Researcher: The target is a prophage protein from Citrobacter rodentium: MITPKEAEKRTREIVAEYISVCGCENPNHIRQVLIKLISMASHAIVATNGLDQAIYALHATSDHLRKLPPLYELEITEEGHVRIIGVSRH

The starting design is an antibody Fv: VH: QVQLLESGGKLVKPGGSLRLSCAASGFTVRLSKMIWIRQAPGKGLEWISYISQLKGKTIYADSLMGRFTISRDNAKNSLYLQMNSLRTEDTAVYYCARRNVGIDPEFFTPKVKVHWGQGTLVTVSS VL: DIVMTQSPLSLPVTPGEPASISCRSSQSLVDSDGDTFLEWYLQKPGQSPQLLIYLASNRASGVPDRFSGSGSGTDFTLKISRVEAEDAGVYYCMQSLQLPRTFGGGTKVEIK

Predicted complex (target, then binder):
């Protein structure tokens, strides 16, 4: 089985390749196609390990994201979308 | 590394036909949004036609009135523009272009790039 | 089709001074997500065009920070904070909201 570091490198390349073939018109479409990827990966966990394992993985991922230092200033559009507008310190 | 090279521009009489080619390297045409844009001598840019990645949906500027056809050959990694019923106002430099929206795999920063060929001159004159 | 109108047609500029180019669209370029689908291109003398700005205000990769785009709805502006000799050329706005795409008529920036 590959190491976690090797898996991360390969996954980064896979995500970049997936986005490149999705036909995005602009960067905000990247979010839309990545949401689909998250959904499909989660369904694969449901199929292999059950719903509780998929929910656990999503919660663990969410908790990890909360621990990352903020790198960007964000705004919320009138439609409720998050947009990166600059580099920030928190 | 990404290169686009147009060819086939020449002098043609009004009413004639001409096919332009765009040879691509450093990326796969089938997986890309491909565009033809023209520029009449001393004039501005005019968007002409588009072919989508994968499915190959085509869209044309209304001004062409159905006289032009965009196509691609995935085996040759090339884009084409078939021009029929040519008119003097079709005299222009014709560019092929590729628009790509992706990310940097290391930093996940968005990347928007447009690559252009150097253009090929089509002259429609008696 | 969306009509794009640029002004001025020609803009002579002294090196080191600011420049401002206007673009107006015949209809709003804001989509349902609140994004503004306006791009700016530069065509230097004897060269193919290059992308400067996308989504009205985002600089393309490698574009110096002296270039800035602003505006929403139907009125847009490209600003160059301090013009350099290499900035000479014709600047085009383009709407990317709908197909077919449409360009403005261009603004020629000349260095005095």
């Amino acid at each position: 089985m590959i190491t976690p570091k090797e898996a991360e490198k390969r996954t980064r390349e896979i995500v970049a390749e997936y986005i490149s073939v999705c036909g995005c018109e602009n960067p905000n479409h990247i979010r839309q196609v990545l949401i689909k990827l998250i959904s499909m990966a989660s369904h694969a966990i449901v199929a292999t390990n059950g719903l509780d394992q998929a929910i656990y993985a999503l919660h663990a991922t969410s908790d990890h994201l909360r621990k990352l230092p903020p790198l960007y200033e964000l705004e919320i559009t009138e439609e409720g979308h998050v947009r990166i507008i600059g580099v920030s310190r928190h | 590394q990404v290169q686009l090279l147009e060819s086939g521009g020449k002098l043609v009489k009004p009413g004639g036909s001409l096919r332009l080619s765009c040879a691509a390297s450093g990326f796969t045409v089938r997986l890309s949004k491909m565009i033809w844009i023209r520029q009449a001598p001393g004039k501005g840019l005019e968007w002409i036609s588009y072919i989508s990645q994968l499915k190959g949906k085509t869209i044309y500027a209304d001004s062409l009135m159905g006289r032009f056809t965009i196509s691609r050959d995935n085996a040759k990694n090339s884009l084409y523009l078939q021009m029929n019923s040519l008119r003097t106002e079709d005299t222009a430099v014709y560019y092929c272009a590729r628009r790509n929206v992706g990310i940097d795999p290391e930093f996940f920063t968005p990347k928007v790039k447009v690559h252009w060929g150097q253009g090929t001159l089509v002259t429609v004159s008696s | 089709d969306i009509v794009m109108t640029q002004s001025p047609l020609s803009l002579p500029v002294t090196p080191g001074e600011p420049a401002s180019i206007s673009c107006r669209s015949s209809q709003s370029l804001v989509d349902s997500d609140g994004d503004t689908f306006l791009e700016w291109y530069l065509q230097k003398p004897g060269q193919s065009p290059q992308l400067l700005i996308y989504l009205a205000s985002n600089r393309a990769s490698g574009v110096p920070d002296r270039f800035s785009g602003s505006g929403s709805g139907t009125d847009f502006t490209l600003k160059i904070s301090r013009v350099e000799a290499e900035d000479a050329g014709v600047y085009y706005c383009m709407q990317s909201l709908q197909l077919p795409r449409t360009f403005g008529g261009g603004t020629k920036v000349e260095i005095k």

How does it sit?

Modeller: All structures and binding effects here are computed, and none is measured. Numbering runs sequentially along each chain.

Heavy CDR-H3 lies across two target helices and the loop between them. Heavy V101 covers target C24 through P27 plus I30, heavy I103 meets A16, I19 and I30, and heavy P105, E106 and F108 gather at R12. Target E25 forms salt bridges with heavy K33 and light R101. Each variant is compared with the parent, the best design so far.

Researcher: What does heavy L31V+L54E do, in CDR-H1 and CDR-H2?

Modeller: It ranks about the same, so the parent stays. Heavy V31 rests against target V21 as leucine did, suggesting that a shorter side chain suffices. Heavy L54 only grazed V21, and glutamate makes no lasting contact. Heavy K33 loses its hydrogen bond to the target G23 backbone, at no evident net cost.

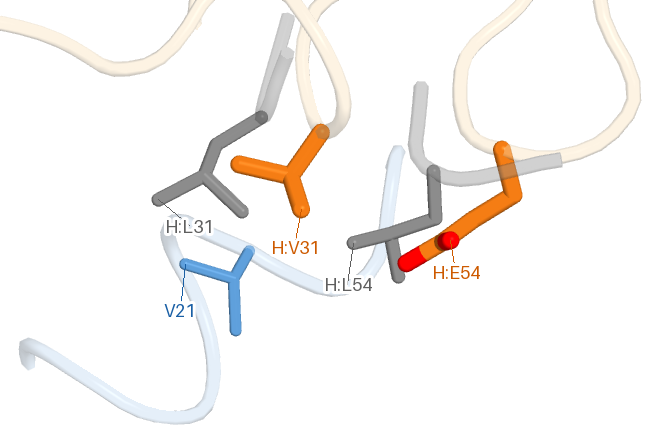
Heavy L31V+L54E near target V21, with old side chains gray, new ones orange and target residues blue. Each close-up shows one of several predicted models, with close polar atoms joined by dashes; only those that persist from model to model count as bonds in the text.

Researcher: And heavy G102Y+P110A, both in CDR-H3?

Modeller: That ranks far worse, with no reliable binding position. In the parent, heavy G102 skims target I19 and I30, and heavy P110 leans on P27. Tyrosine may not fit where glycine sat, and losing proline may loosen the loop.

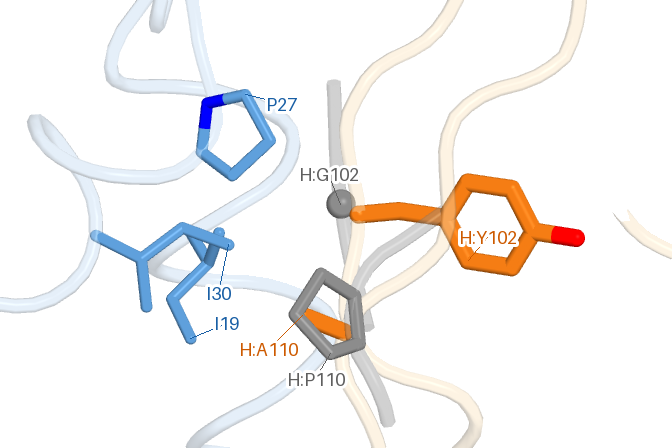
Heavy G102Y+P110A with target I19, P27 and I30.

Researcher: What about heavy G102R with light Y54F, a framework change?

Modeller: The pair is predicted to weaken binding greatly, and the antibody again finds no dependable placement. Light Y54, which sat against target P27, loses only a hydroxyl, whereas heavy 102 gains bulk and charge beside hydrophobic I19 and I30. I suspect that position needs glycine's size or flexibility, though neither replacement comes alone.

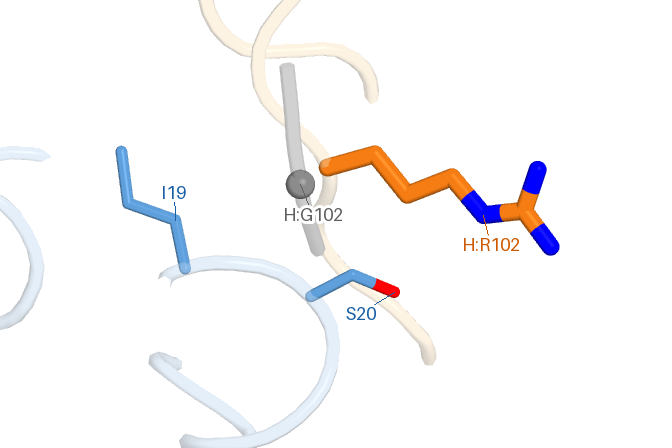
Heavy G102R with target I19 and S20.

Researcher: How does heavy R99P+V101E, earlier in CDR-H3, fare?

Modeller: It ranks far worse, and its docking is too uncertain to read. Proline lacks the side chain with which heavy R99 hydrogen-bonded to the target E25 backbone. Glutamate at heavy 101 would bring negative charge near E25 and onto nonpolar P27 and I30. Either could be costly.

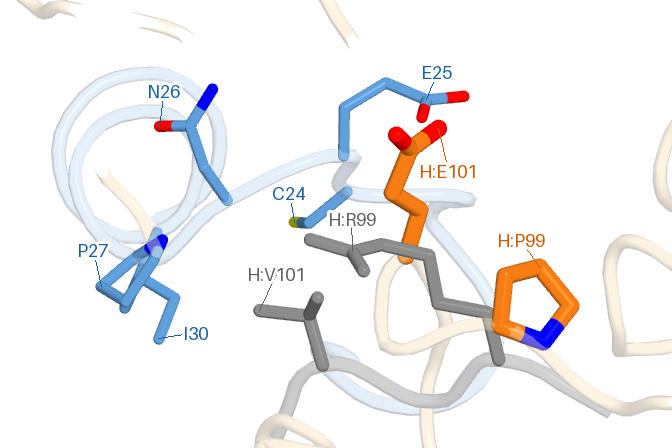
Heavy R99P+V101E overlaid on the parent's pose, with target C24 through P27 and I30.

Researcher: Suppose we combine heavy Q53T+F108R with light S32T+G34S in CDR-L1?

Modeller: Predicted binding is much weaker, with no trustworthy pose. Heavy Q53 lay against target G23 and heavy F108 against R12, so the new arginine could face a like charge. Light S32 had no stable contact, and light G34 only brushed target E79. Repulsion is plausible, but the changes cannot be separated.

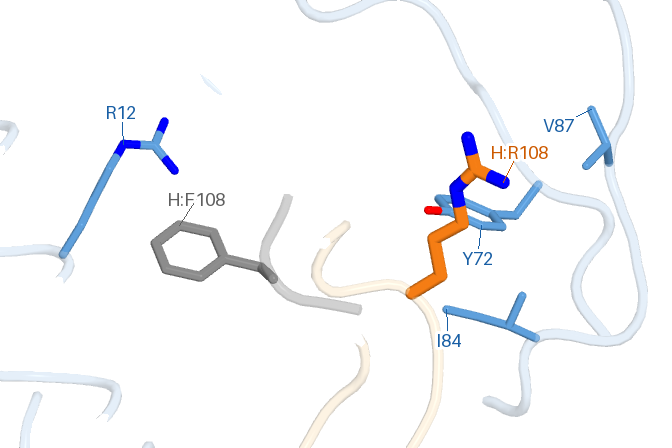
Heavy F108R overlaid on the parent's pose, with target R12, Y72, I84 and V87.

Researcher: What happens with heavy V101F+I103V?

Modeller: It ranks better and becomes the parent. Heavy F101 covers the same target residues as valine, C24 through P27 and I30, while the smaller V103 still reaches A16, I19 and I30. The ring may fill that surface more fully, with its neighbour making room.

Heavy F108 also picks up target V15. The gain comes despite heavy P105 and P110 easing off R12 and P27, and light D35 losing its hydrogen bond to N28.

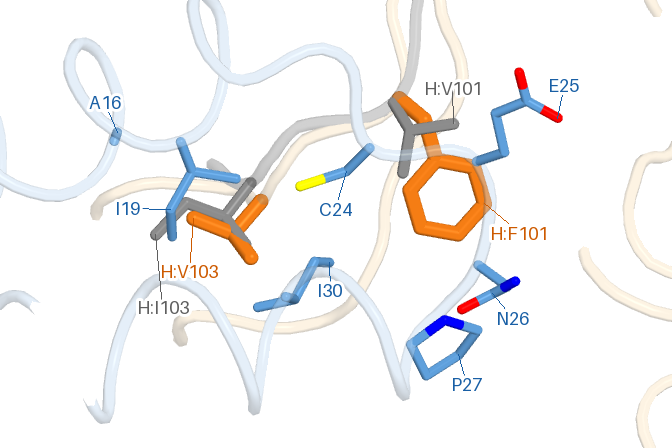
Heavy V101F+I103V with target A16, I19, C24 through P27 and I30.

Researcher: From there, what of heavy E106Y+F108W?

Modeller: This variant ranks worse. Heavy Y106 keeps the hydrogen bond to target R12, which uses the binder's backbone, and W108 meets R12 and V15 as phenylalanine did. The pose shifts, and heavy P105 regains its packing on R12. The contacts don't explain the drop, though added bulk or losing an acid near arginine might.

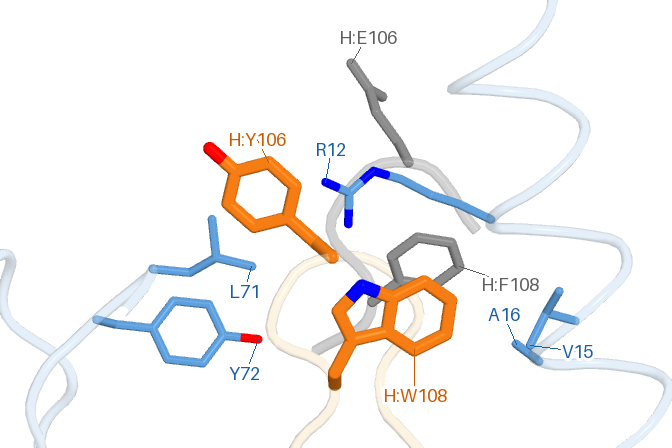
Heavy E106Y+F108W with target R12, V15, A16, L71 and Y72.

Researcher: And heavy L31P+E106P+F108I+P110I?

Modeller: These are predicted to weaken binding sharply, leaving no credible arrangement. In the parent, heavy L31 touches target V21, E106 bonds to R12, F108 covers R12 and V15, and P110 is just within reach of P27. Adding and removing prolines could reshape both loops, and the ring at heavy 108 is gone too.

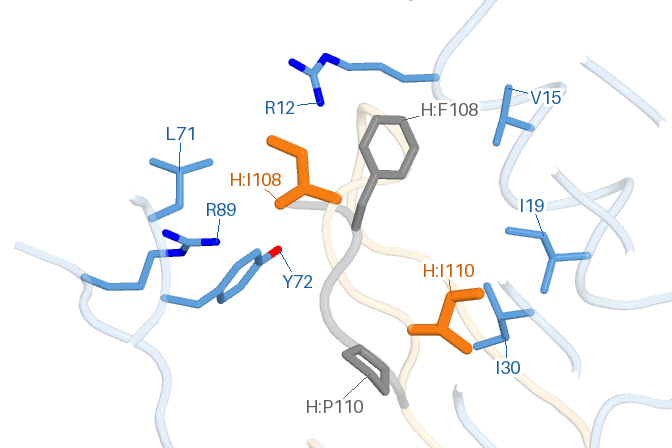
Heavy F108I+P110I overlaid on the parent's pose, with target R12, V15, I19, I30, L71, Y72 and R89.

Researcher: How about the polar changes heavy V103T+F108Q?

Modeller: They rank far worse, and the complex cannot be placed with confidence. Threonine is close to valine in shape but would bring a hydroxyl to target A16, I19 and I30. Glutamine replaces the ring that lay on V15 and R12. Burying polar groups without partners is a likely penalty.

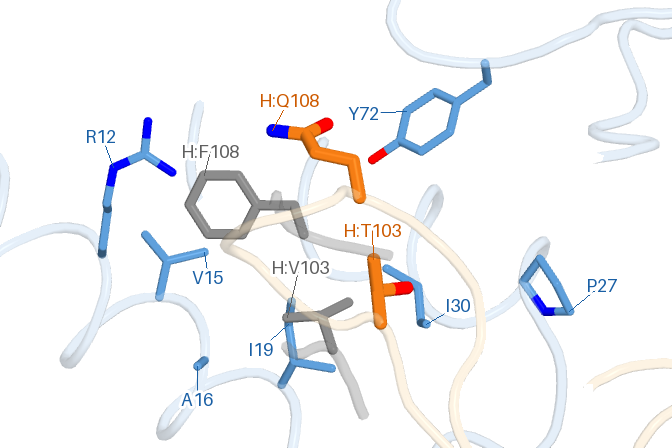
Heavy V103T+F108Q overlaid on the parent's pose, with target R12, V15, A16, I19, P27, I30 and Y72.

Researcher: What if heavy F107Y in CDR-H3 joins light F37Y in CDR-L1?

Modeller: Binding is predicted to weaken. Heavy 107 goes from glancing contact with target R12 to nothing steady. Light F37 sat against target N26, whereas tyrosine only skims E25 and N26. The added hydroxyls appear to disturb packing without earning a hydrogen bond to the target.

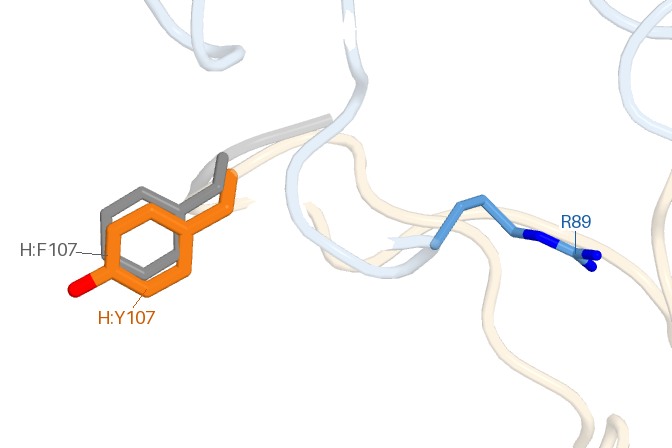
Heavy F107Y with target R89.

Researcher: What comes of heavy L31N+F107I?

Modeller: This one ranks better, and both changes carry forward. Heavy N31 still lies against target V21, I107 is as marginal at R12 as phenylalanine was, and heavy P105 loses its packing on A16. Nothing in those contacts accounts for the improvement.

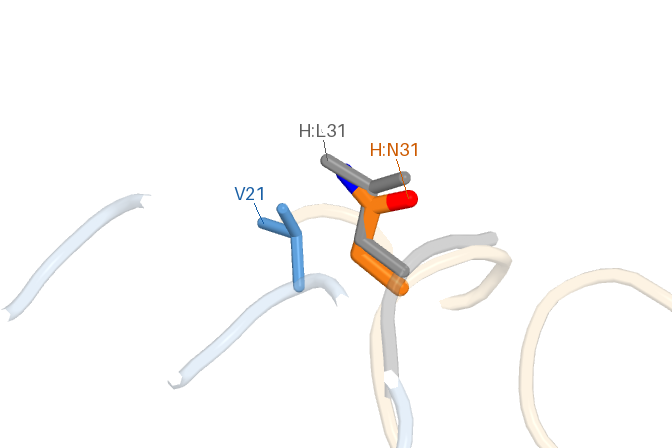
Heavy L31N with target V21.

Researcher: And heavy K33M+S52Q with light D33K+L99Y, spread over CDR-H1, H2, L1 and L3?

Modeller: The set is predicted to strengthen binding and becomes the parent. Heavy M33 gives up lysine's hydrogen bonds to the backbone of target G23 and C24 but stays against E25. Light Y99 packs against E25 and hydrogen-bonds to it, where leucine had no steady contact.

Heavy Q52 now brushes G23 and E25, light K33 settles onto N28, which aspartate hardly reached, and heavy P105 returns to R12. Closer enclosure of the target loop may be the benefit, but no single change can take credit.

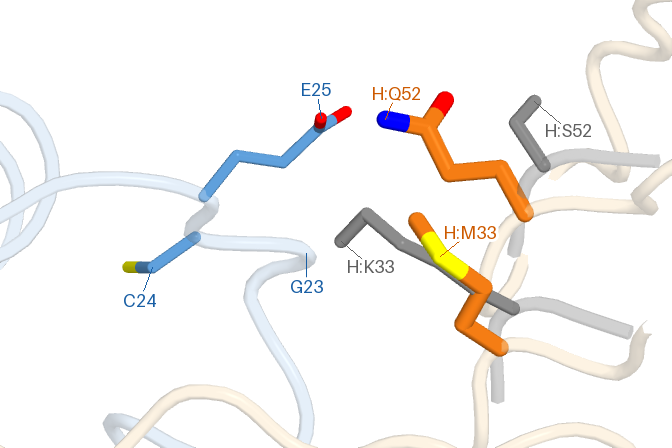
Heavy K33M+S52Q with target G23, C24 and E25.

Researcher: Where does heavy L54I+N100Y land?

Modeller: It ranks far worse. Heavy I54 meets target V21 more firmly, but Y100 trades asparagine's hydrogen bond to the S20 backbone for simple packing. Heavy V103 loses I30, and P105 leaves R12, hydrogen bond included, for E13 and A16. Light L55 gains P27. The large ring may be displacing CDR-H3, at a cost the new contacts don't repay.

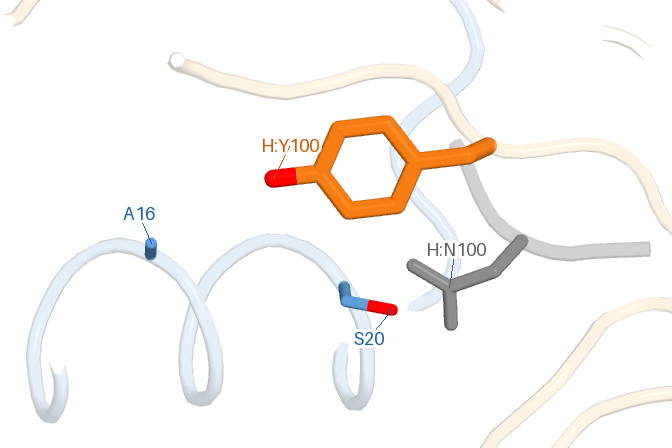
Heavy N100Y with target A16 and S20.

Researcher: What about heavy N31S+Q52N+F101Y with light D35N?

Modeller: Predicted binding weakens greatly. The shorter heavy S31 only grazes target S20 and V21, heavy N52 falls out of contact, and light N35 loosens from P27. Heavy Y101 keeps phenylalanine's partners, though its hydroxyl may be awkward to bury. Heavy P105 gains A16 and light L55 gains P27, apparently too little to compensate.

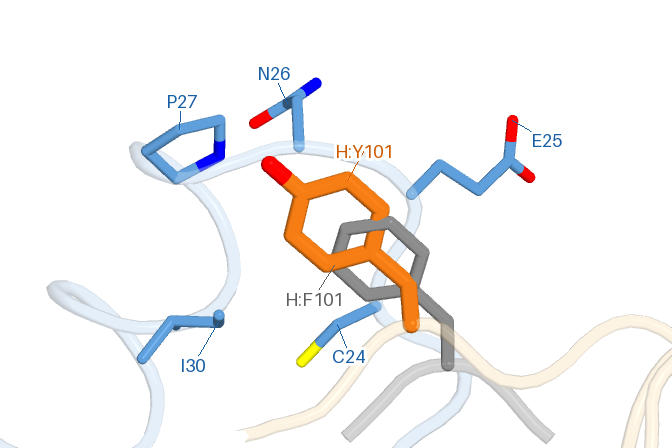
Heavy F101Y with target C24 through P27 and I30.

Researcher: And heavy V103I+I107V+P110S with light K33N?

Modeller: That ranks far worse, and the pose moves. Of valine's target partners, heavy I103 keeps only I19. Heavy V107 stays marginal at R12, and S110 loses proline's faint touch on P27. Heavy N31, F101 and P105 lose packing on V21, C24 and R12 respectively.

Light N33 gains a hydrogen bond to N28, and heavy P105 and light L55 pick up A16 and P27, without rescuing it. Isoleucine reached A16 and I30 in the starting design, so its poorer fit probably depends on its neighbours.

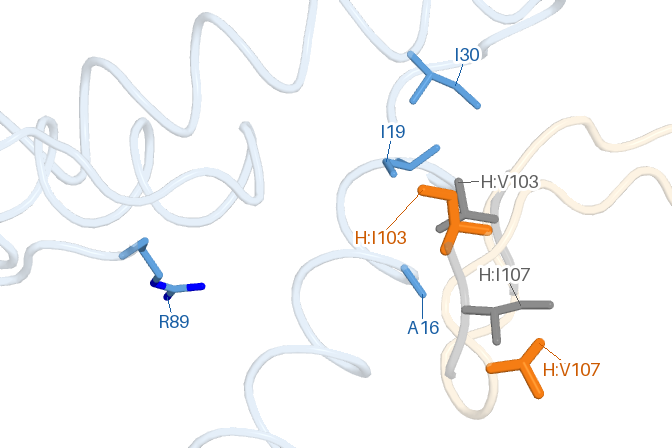
Heavy V103I+I107V with target A16, I19, I30 and R89.

Researcher: Which design comes out best overall?

Modeller: The one carrying heavy L31N+K33M+S52Q+V101F+I103V+F107I and light D33K+L99Y. It ranks far better than the start, with moderate confidence in its predicted interface.

Its sequence is: VH: QVQLLESGGKLVKPGGSLRLSCAASGFTVRNSMMIWIRQAPGKGLEWISYIQQLKGKTIYADSLMGRFTISRDNAKNSLYLQMNSLRTEDTAVYYCARRNFGVDPEIFTPKVKVHWGQGTLVTVSS VL: DIVMTQSPLSLPVTPGEPASISCRSSQSLVDSKGDTFLEWYLQKPGQSPQLLIYLASNRASGVPDRFSGSGSGTDFTLKISRVEAEDAGVYYCMQSLQYPRTFGGGTKVEIK

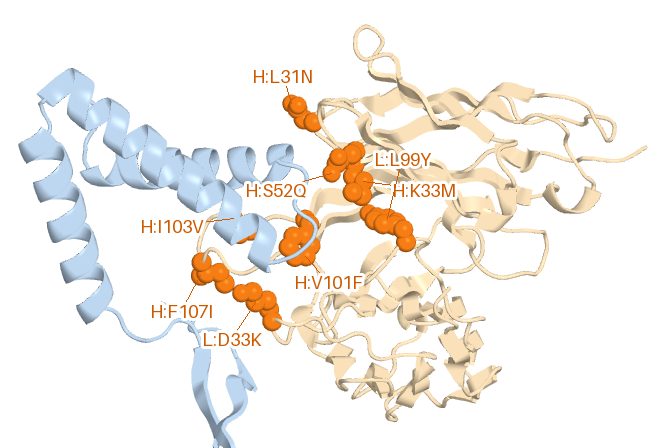
The final complex, with the target pale blue, the binder pale orange and side chains that differ from the start as orange spheres.

Researcher: So what does this target want from a binder?

Modeller: The predictions favor a hydrophobic CDR-H3 core: phenylalanine at heavy 101 over target C24 through P27 and I30, valine at heavy 103 against A16, I19 and I30, and phenylalanine at heavy 108 on R12 and V15. Glycine stays at heavy 102.

Around that core, they favor well-placed hydrogen bonds, from heavy Q53 and N100 to the target S20 backbone, and from the backbone of heavy P105 and E106 to R12. Target E25 suits a mixed surround of heavy M33 for packing, light Y99 for a hydrogen bond and light R101 for a salt bridge. Light F37 covers N26 and P27.

They disfavor bulk at heavy 100 and 102, polar or charged side chains in the core, and adding or removing CDR-H3 prolines. Because every variant combines changes, these preferences are inferences about individual positions.